Substitutions in a nanobody against a RelE/StbE family addiction module toxin

Target, addiction module toxin of the RelE/StbE family: MKYKVIIRQKAEKQLNKLDDSMKLKIMRYIKQNLNNTDNPKKFGKALRYNLKGFWRYRVENYRIIAKIEKDKLVILIVQIDKRDKIYI

Starting nanobody, numbered sequentially along the chain: EVQLVESGGGLVQPGGSLRLSCAASGFSISSSWMSWVRQAPGKGLEWIGRIYSDGDIKYNPSLKSLVTISRDNSKNTLYLQMNSLRAEDTATYYCARLDIRSVDGFYWGQGTTVTVSS

This is the structural model for those sequences.
Amino acid sequence: MKYKVIIRQKAEKQLNKLDDSMKLKIMRYIKQNLNNTDNPKKFGKALRYNLKGFWRYRVENYRIIAKIEKDKLVILIVQIDKRDKIYI
Amino acid sequence: EVQLVESGGGLVQPGGSLRLSCAASGFSISSSWMSWVRQAPGKGLEWIGRIYSDGDIKYNPSLKSLVTISRDNSKNTLYLQMNSLRAEDTATYYCARLDIRSVDGFYWGQGTTVTVSS
């Protein structure tokens, strides 16, 4: 079973604020490793506590926050990876 | 099927010039934002410039004097003209379609390698 990546509007806006070099790196990562994968958990870390059910992926100093659904990987947030709390 | 195929790379002497081509198929480059980026050996990706659908061009300021982006819509082909090449311009050069409304709208080519060496 393969998972189709869906980029939600917030994550799309965040990606559009990046310079083209960083945007390309993140989009290449998504297309090569996440889109149409049969194992969406392979490169990610499951988040805990009040973020249980969400997954984090890293590309350099950025994090991608996603939710794994039946046949979709829904990307919700793309932001600089700080120790700050994540707000969905 | 969307494809981007870069060509025109090769060995060039310092101070030389080279024109790279990016042949697109499966979509019209005149309706898309297109970019050139490069990656030197052991380095990260570096943005060169972007051409918008209306033909406006934005360059990386550090490269603006050395490069010119153009396109030929009748051939569905994007070009990168590089002049006064130096050893640090040795890299793999990629063209990319950067429509991120969906992952399926984002494409890049296999790249073409430019080596600047005496």

All structures and changes in binding described here are computed predictions, not laboratory measurements.

How does p.Arg50His + p.Arg101Tyr + p.Asp104Thr + p.Phe106Lys, in the binder's CDR2 and CDR3 loops, compare with the starting design?

Prediction: The mutant is predicted to bind worse. Neither it nor the starting design can be placed reliably on the target, so no contact explains the loss. The starting design remains the incumbent, the best design so far and the one on which the next mutant is built.

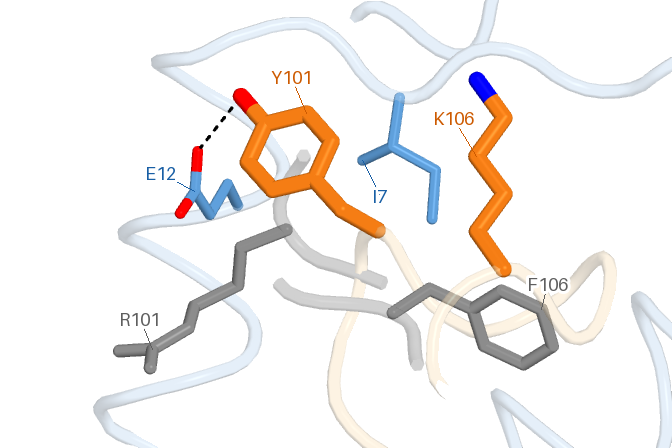
p.Phe106Lys and p.Arg101Tyr near target Ile7 and Glu12, with the old binder laid onto the new pose, old side chains gray, new ones orange and target residues blue. In every panel, a dashed line is a polar contact in that particular model; some don't hold up in repeat predictions, and the text doesn't count them.

What does p.Ala96Ile + p.Leu98Phe + p.Ile100Val + p.Phe106Pro do in CDR3?

Prediction: Predicted affinity is lower, and the incumbent stays. The substitutions reshape nonpolar side chains and add a backbone-restricting proline, but the binding mode is too uncertain to assign a cause.

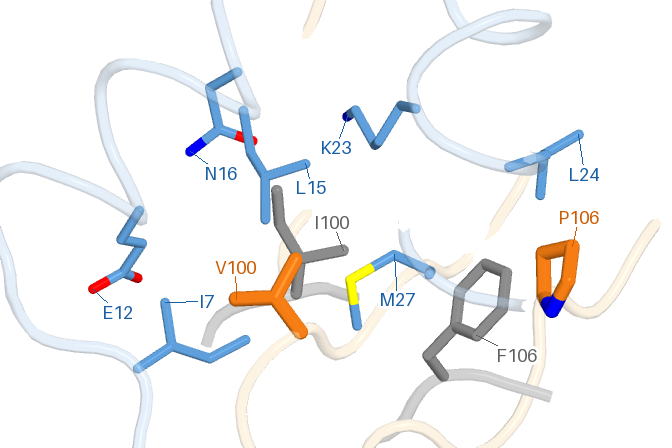
p.Ile100Val and p.Phe106Pro with target Leu15, Lys23, Leu24 and Met27.

How does p.Ile29Val + p.Leu98Ile, in CDR1 and CDR3, fare?

Prediction: Predicted affinity is essentially unchanged. Both substitutions exchange one branched hydrophobic residue for another, and the binder still has no dependable placement. Neither is carried forward.

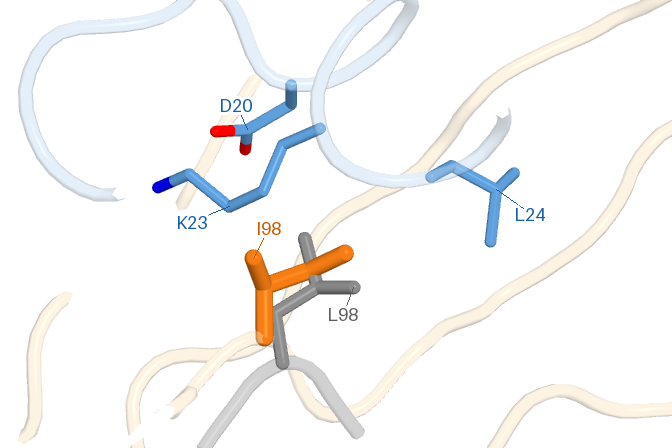
p.Leu98Ile beside target Asp20, Lys23 and Leu24.

What follows from p.Leu98Ile + p.Phe106Gly in CDR3?

Prediction: The pair is computed to be unfavorable and is dropped. Glycine removes an aromatic ring and may loosen the loop, although there is no trustworthy pose against which to check this.

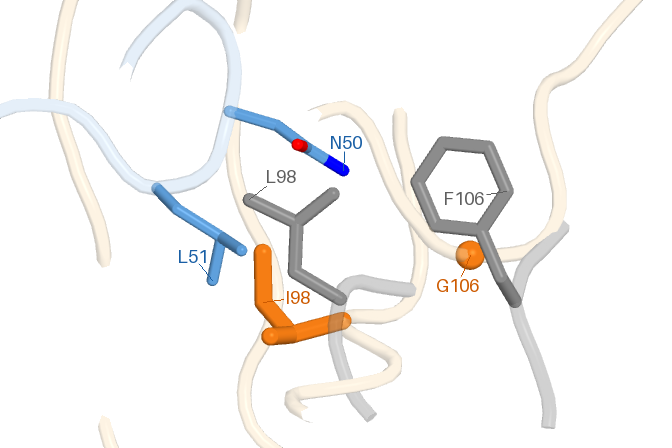
p.Leu98Ile and p.Phe106Gly near target Asn50 and Leu51, with the old binder laid onto the new pose.

What is the effect of p.Trp33Tyr + p.Phe106Asn, in CDR1 and CDR3?

Prediction: This mutant is predicted to bind better and becomes the incumbent. A defined pose emerges against a helical part of the target. Binder Tyr33 rests against target Asp20 and hydrogen bonds to it and to Lys23, while binder Asn106 touches target Met27 and makes a backbone hydrogen bond to Lys31. Tyrosine's hydroxyl can both donate and accept hydrogen bonds, which plausibly suits neighboring acidic and basic residues, but the two substitutions' effects cannot be separated.

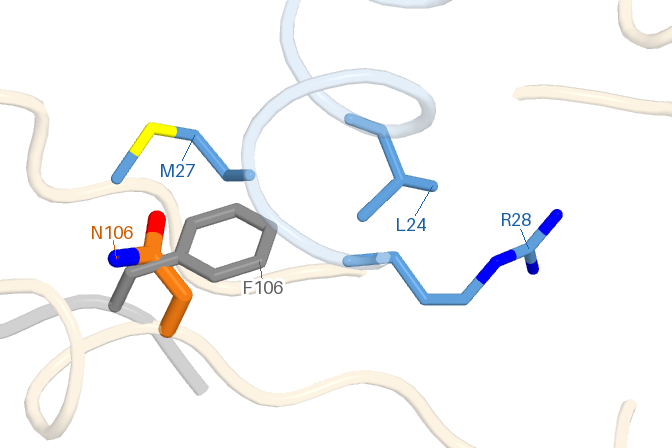
p.Phe106Asn with target Leu24, Met27 and Arg28.

What happens with p.Ser35Asn + p.Arg50Tyr + p.Tyr52Leu + p.Asp56Ser, across CDR1 and CDR2?

Prediction: Predicted affinity is higher, and all four substitutions enter the incumbent. Binder position 35 trades a hydrogen bond with target Asp20 for packing against Leu24. Binder Tyr50 lies against target Asp20, giving up arginine's salt bridge but also removing a positive charge near target Lys23. Binder positions 52 and 56 make no lasting contact before or after. Elsewhere, binder Leu98 gains contact with target Lys23 and Met27, and binder Arg101 forms a salt bridge with target Glu12, so the gain may partly reflect a better seated CDR3.

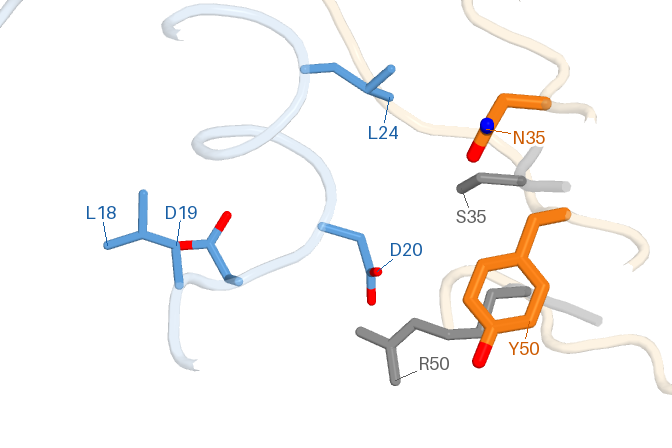
p.Arg50Tyr and p.Ser35Asn with target Leu18, Asp19, Asp20 and Leu24.

How does p.Asn35Ser + p.Asn106Phe, restoring starting residues in CDR1 and CDR3, compare?

Prediction: It is predicted to bind far worse, so both asparagines stay. Binder position 35 leaves target Leu24 to hydrogen bond with Asp20, and binder Phe106 spreads across target Leu24, Met27, Arg28 and Lys31. Meanwhile, binder Lys58, Leu98 and Val103 lose contacts with target Asp20, Met27 and Ile30, respectively. The added local packing may come at the expense of the surrounding fit.

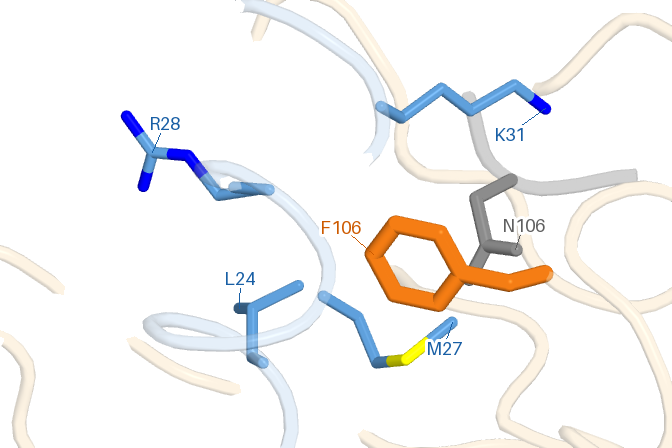
p.Asn106Phe with target Leu24, Met27, Arg28 and Lys31.

What does p.Leu98Gln + p.Val103Leu do in CDR3?

Prediction: Predicted affinity is much lower, and the mutant, which has no reliable pose, is discarded. In the incumbent, Leu98 touches target Lys23 and Met27, while Val103 nestles among target Val5, Ile7, Ile30, Lys31 and Asn35. Glutamine may be too polar for the first site, or leucine too long for the second.

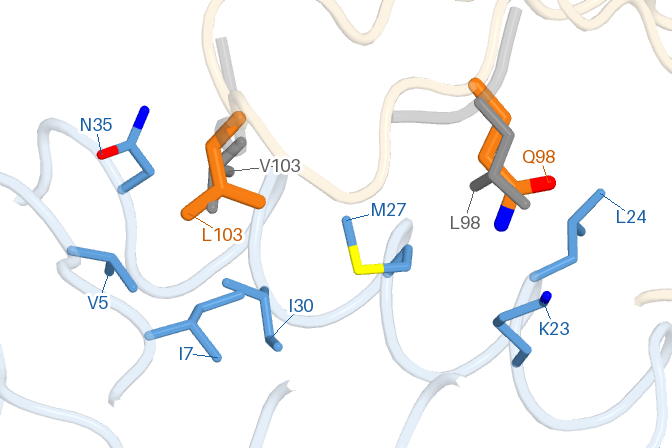
p.Val103Leu and p.Leu98Gln with target Val5, Ile7, Lys23, Met27 and Ile30.

What comes of p.Asn35Phe + p.Asn106Asp, in CDR1 and CDR3?

Prediction: The combination is computed to be strongly unfavorable and is not kept. Binder Asn35 had contacted target Leu24, and binder Asn106 had a backbone hydrogen bond to target Lys31. The mutant's placement is uncertain, leaving both the extra bulk and the new negative charge as possible causes.

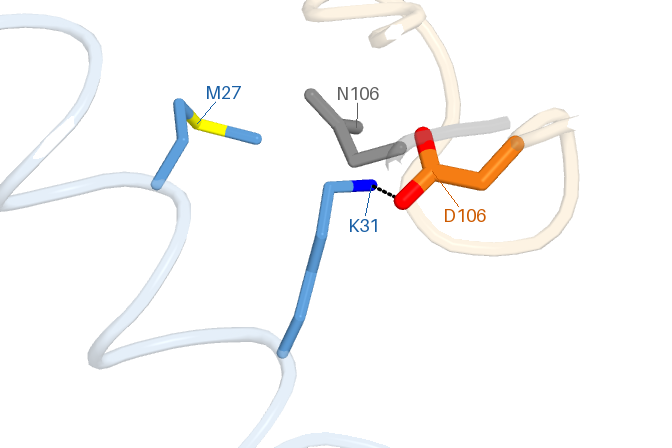
p.Asn106Asp beside target Met27 and Lys31.

How does p.Val103Pro + p.Asn106Tyr in CDR3 fare?

Prediction: The mutant is predicted to bind far worse, and the incumbent stands. No clear binding mode survives. Proline could distort the loop that holds binder Val103 against target Val5, Ile7 and Ile30, and tyrosine may fit poorly where asparagine met target Lys31.

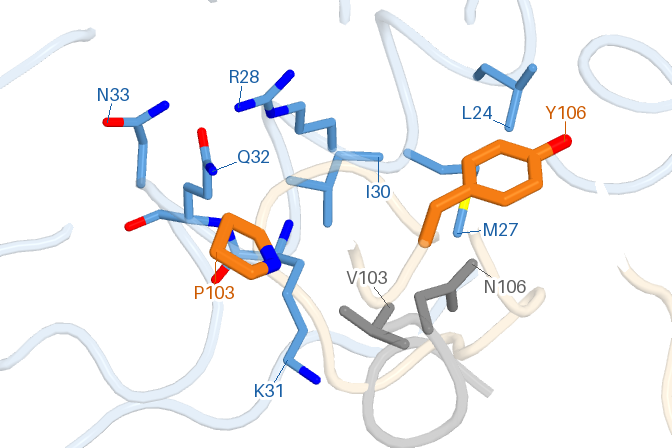
p.Val103Pro and p.Asn106Tyr, laid onto the earlier design's pose, near target Met27, Arg28, Ile30 and Lys31.

What follows from p.Tyr50Arg + p.Leu98Ile, in CDR2 and CDR3?

Prediction: The pair is computed to be favorable and gives a new incumbent. Binder Arg50 keeps the packing against target Asp20 and restores the salt bridge, as binder Lys58 gives up its own. Binder position 98 shifts from target Lys23 and Met27 to Leu24 and Met27, a more hydrophobic pairing. Binder Tyr33 also gains a hydrogen bond to target Asp20 and packing against Asp20 and Lys23. Isoleucine at 98 brought no evident benefit in earlier combinations, so any contribution probably depends on context.

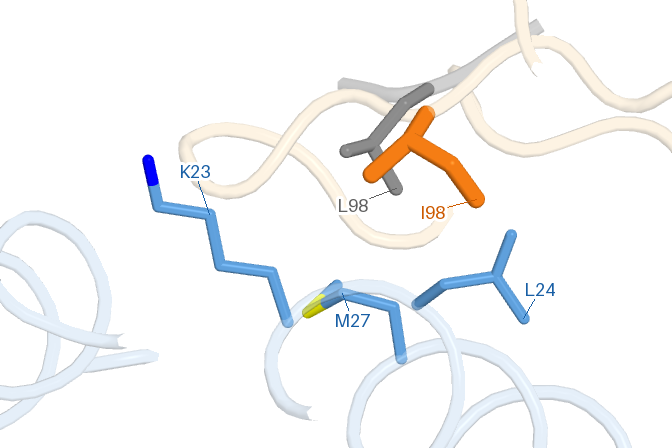
p.Leu98Ile with target Lys23, Leu24 and Met27.

What happens with p.Tyr33His + p.Ile98Val + p.Ile100Val + p.Arg101Leu, in CDR1 and CDR3?

Prediction: Predicted affinity is far lower, and the set is rejected. Binder His33 loses tyrosine's hold on target Asp20 and Lys23, and binder Val100 no longer reaches target Asn16. Binder positions 98 and 101 keep their partners. Shortening several side chains at once probably leaves a looser interface.

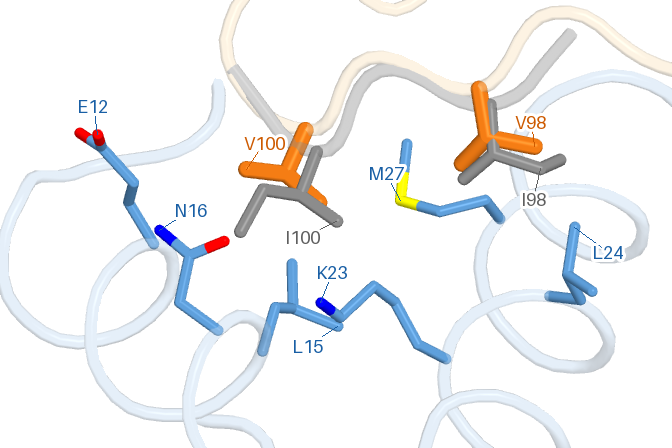
p.Ile100Val and p.Ile98Val with target Leu15, Asn16, Lys23, Leu24 and Met27.

What is the effect of p.Tyr33Asn + p.Asp99Gly, in CDR1 and CDR3?

Prediction: This mutant is predicted to bind much worse and is set aside. Binder Asn33 fails to maintain the contacts with target Asp20 and Lys23, while binder position 99 only grazes target Met27 either way. Losing tyrosine is a likely cause, though glycine could also unsettle CDR3, where Arg101 and Asn106 lose their packing against target Glu12 and Met27.

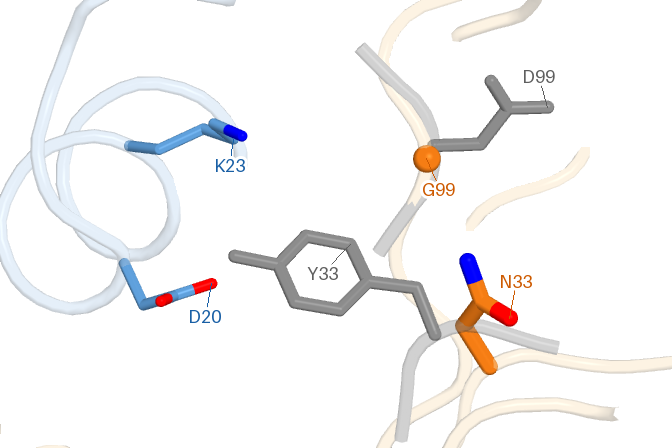
p.Tyr33Asn and p.Asp99Gly with target Asp20 and Lys23.

How does p.Arg50Lys + p.Ile100Lys, in CDR2 and CDR3, compare?

Prediction: It is computed to be highly unfavorable, leaving the incumbent in place. Binder Lys50 retains the salt bridge to target Asp20 but not the packing. Binder Lys100 hydrogen bonds to target Asn16, yet abandons isoleucine's packing against Leu15, Lys23 and Met27 and brings a positive charge close to Lys23. Repulsion and lost hydrophobic contact probably contribute, and binder Tyr33 disengages as well.

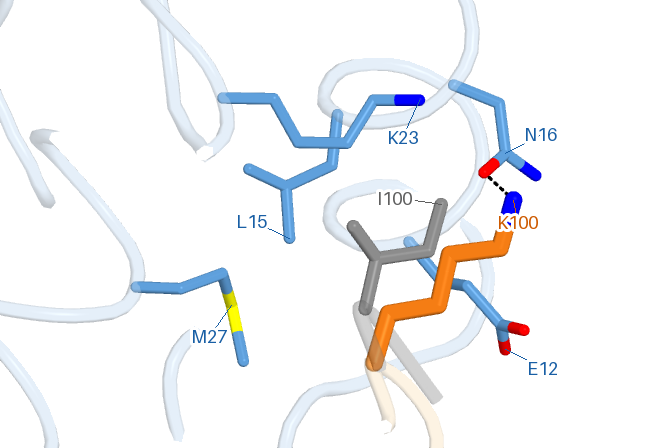
p.Ile100Lys among target Glu12, Leu15, Asn16, Lys23 and Met27.

What comes of p.Asn35Ser + p.Asn106Thr, in CDR1 and CDR3?

Prediction: Predicted affinity is lower, so neither substitution is retained. Binder Thr106 preserves the contacts with target Met27 and Lys31, but binder Ser35 scarcely reaches target Leu24, and binder Ile98 loses target Leu24 and Met27. Thinner coverage of this hydrophobic patch may outweigh a new backbone hydrogen bond between binder Val103 and target Lys31.

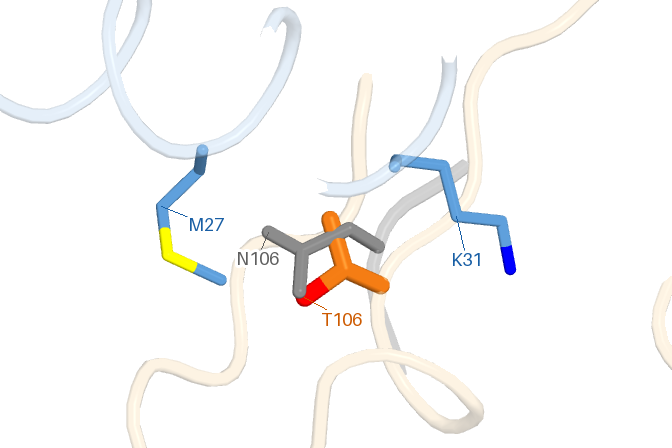
p.Asn106Thr beside target Met27 and Lys31.

What does p.Asn35Ser + p.Asp99Tyr + p.Asp104Lys + p.Asn106Leu do across CDR1 and CDR3?

Prediction: The mutant is predicted to bind far worse and is dropped. In the incumbent, Asp104 forms a salt bridge with target Lys4 and a hydrogen bond with target Asn35. Reversing its charge could turn attraction into repulsion, but with four substitutions and no credible pose, that reading is tentative.

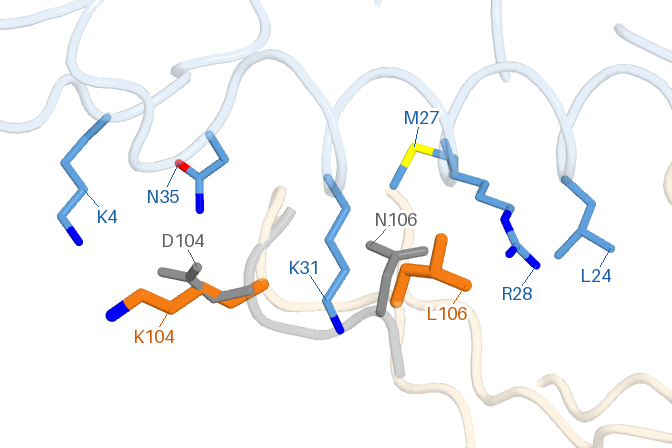
p.Asn106Leu and p.Asp104Lys with target Lys4, Met27, Lys31 and Asn35.

How does p.Arg50Tyr + p.Asp99Met, in CDR2 and CDR3, fare?

Prediction: Predicted affinity is much lower, and the incumbent holds. Binder Tyr50 only brushes target Asp20, and binder Tyr33 loses its contacts, although binder Lys58 takes up a salt bridge to that aspartate. Binder position 99 remains marginal to target Met27. Tyr50 served in an earlier incumbent, but arginine appears to support this region better; an effect of methionine cannot be excluded.

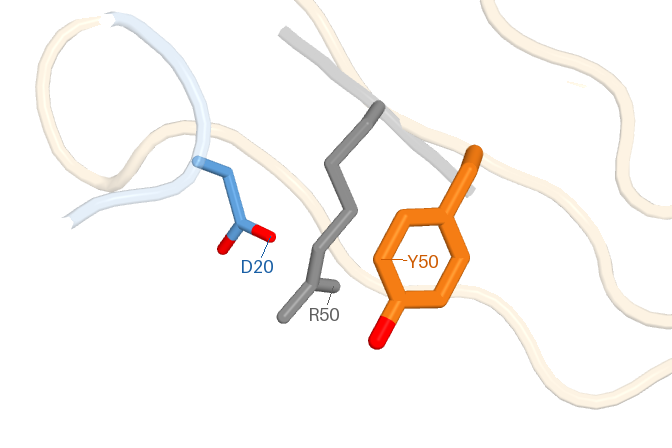
p.Arg50Tyr beside target Asp20.

What follows from p.Ile98Met + p.Asp104His in CDR3?

Prediction: The pair is computed to be strongly unfavorable and is not adopted. Binder His104 forfeits the links to target Lys4 and Asn35 and merely skims Lys31. Binder Met98 keeps target Leu24 but exchanges Met27 for Lys23, while binder Tyr33 and Ile100 lose packing. Both the missing negative charge and the altered hydrophobic shape may matter.

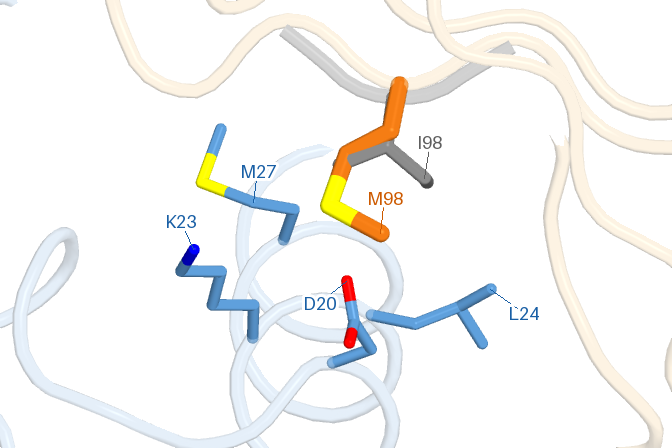
p.Ile98Met with target Asp20, Lys23, Leu24 and Met27.

What happens with p.Tyr33Arg + p.Val103Ala, in CDR1 and CDR3?

Prediction: The mutant is predicted to bind worse and is not carried forward. Binder Arg33 loses the hydrogen bond to target Asp20 and puts a like charge beside Lys23. Binder Ala103 still touches target Val5 and Asn35 but no longer Ile7, Ile30 or Lys31, suggesting that it underfills the site.

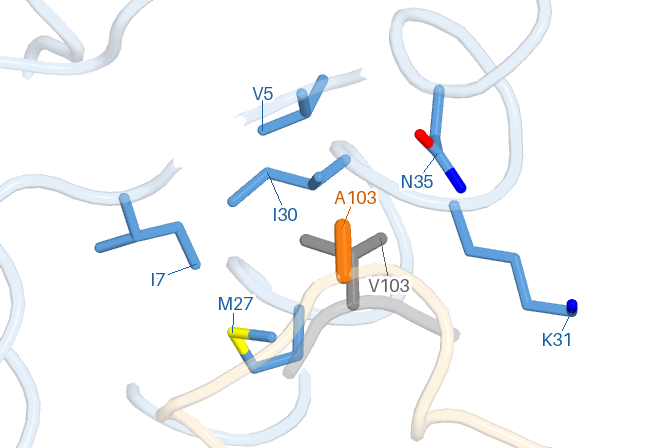
p.Val103Ala among target Val5, Ile7, Ile30, Lys31 and Asn35.

The best design overall is the incumbent produced by p.Tyr50Arg + p.Leu98Ile. It has a confidently modelled interface and is predicted to bind far better than the start. With Arg50 restored, its net changes are p.Trp33Tyr + p.Ser35Asn + p.Tyr52Leu + p.Asp56Ser + p.Leu98Ile + p.Phe106Asn.

Final nanobody: EVQLVESGGGLVQPGGSLRLSCAASGFSISSSYMNWVRQAPGKGLEWIGRILSDGSIKYNPSLKSLVTISRDNSKNTLYLQMNSLRAEDTATYYCARIDIRSVDGNYWGQGTTVTVSS

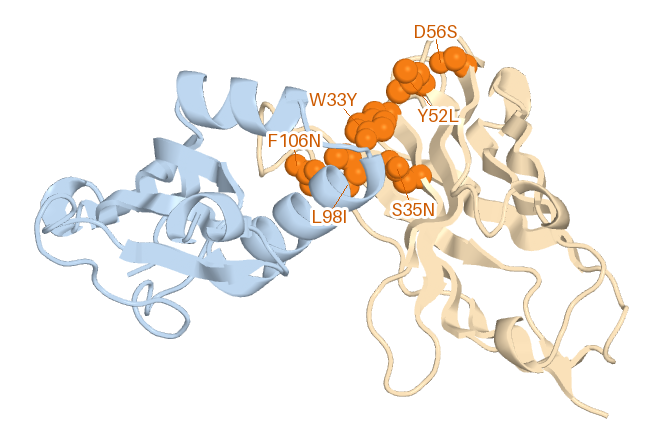
The whole final complex, with the target pale blue, the binder pale orange and side chains that differ from the start as orange spheres.

The predictions favor a binder that covers the target's hydrophobic surface with branched aliphatic side chains in CDR3: Ile98 against target Leu24 and Met27, Ile100 against target Leu15 and Met27, and Val103 among target Val5, Ile7 and Ile30. Compact, neutral asparagines are favored at binder positions 35 and 106, beside target Leu24 and Met27, respectively. The binder's framework residues Val37, Leu45, Trp47 and Trp108 extend the packing over target Asp20, Ser21, Leu24 and Arg28.

Around that core, the predictions favor complementary polar groups: binder Tyr33 and Arg50 for a hydrogen bond and a salt bridge to target Asp20, and an acidic binder Asp104 facing target Lys4 and Asn35. They disfavor mutants with positive charge at binder positions 33 or 100 near target Lys23, smaller residues at 33, bulky rings at 35 or 106, a reshaped side chain at 103, or no acid at 104. Because every mutant combines substitutions, these preferences for single positions remain inferences.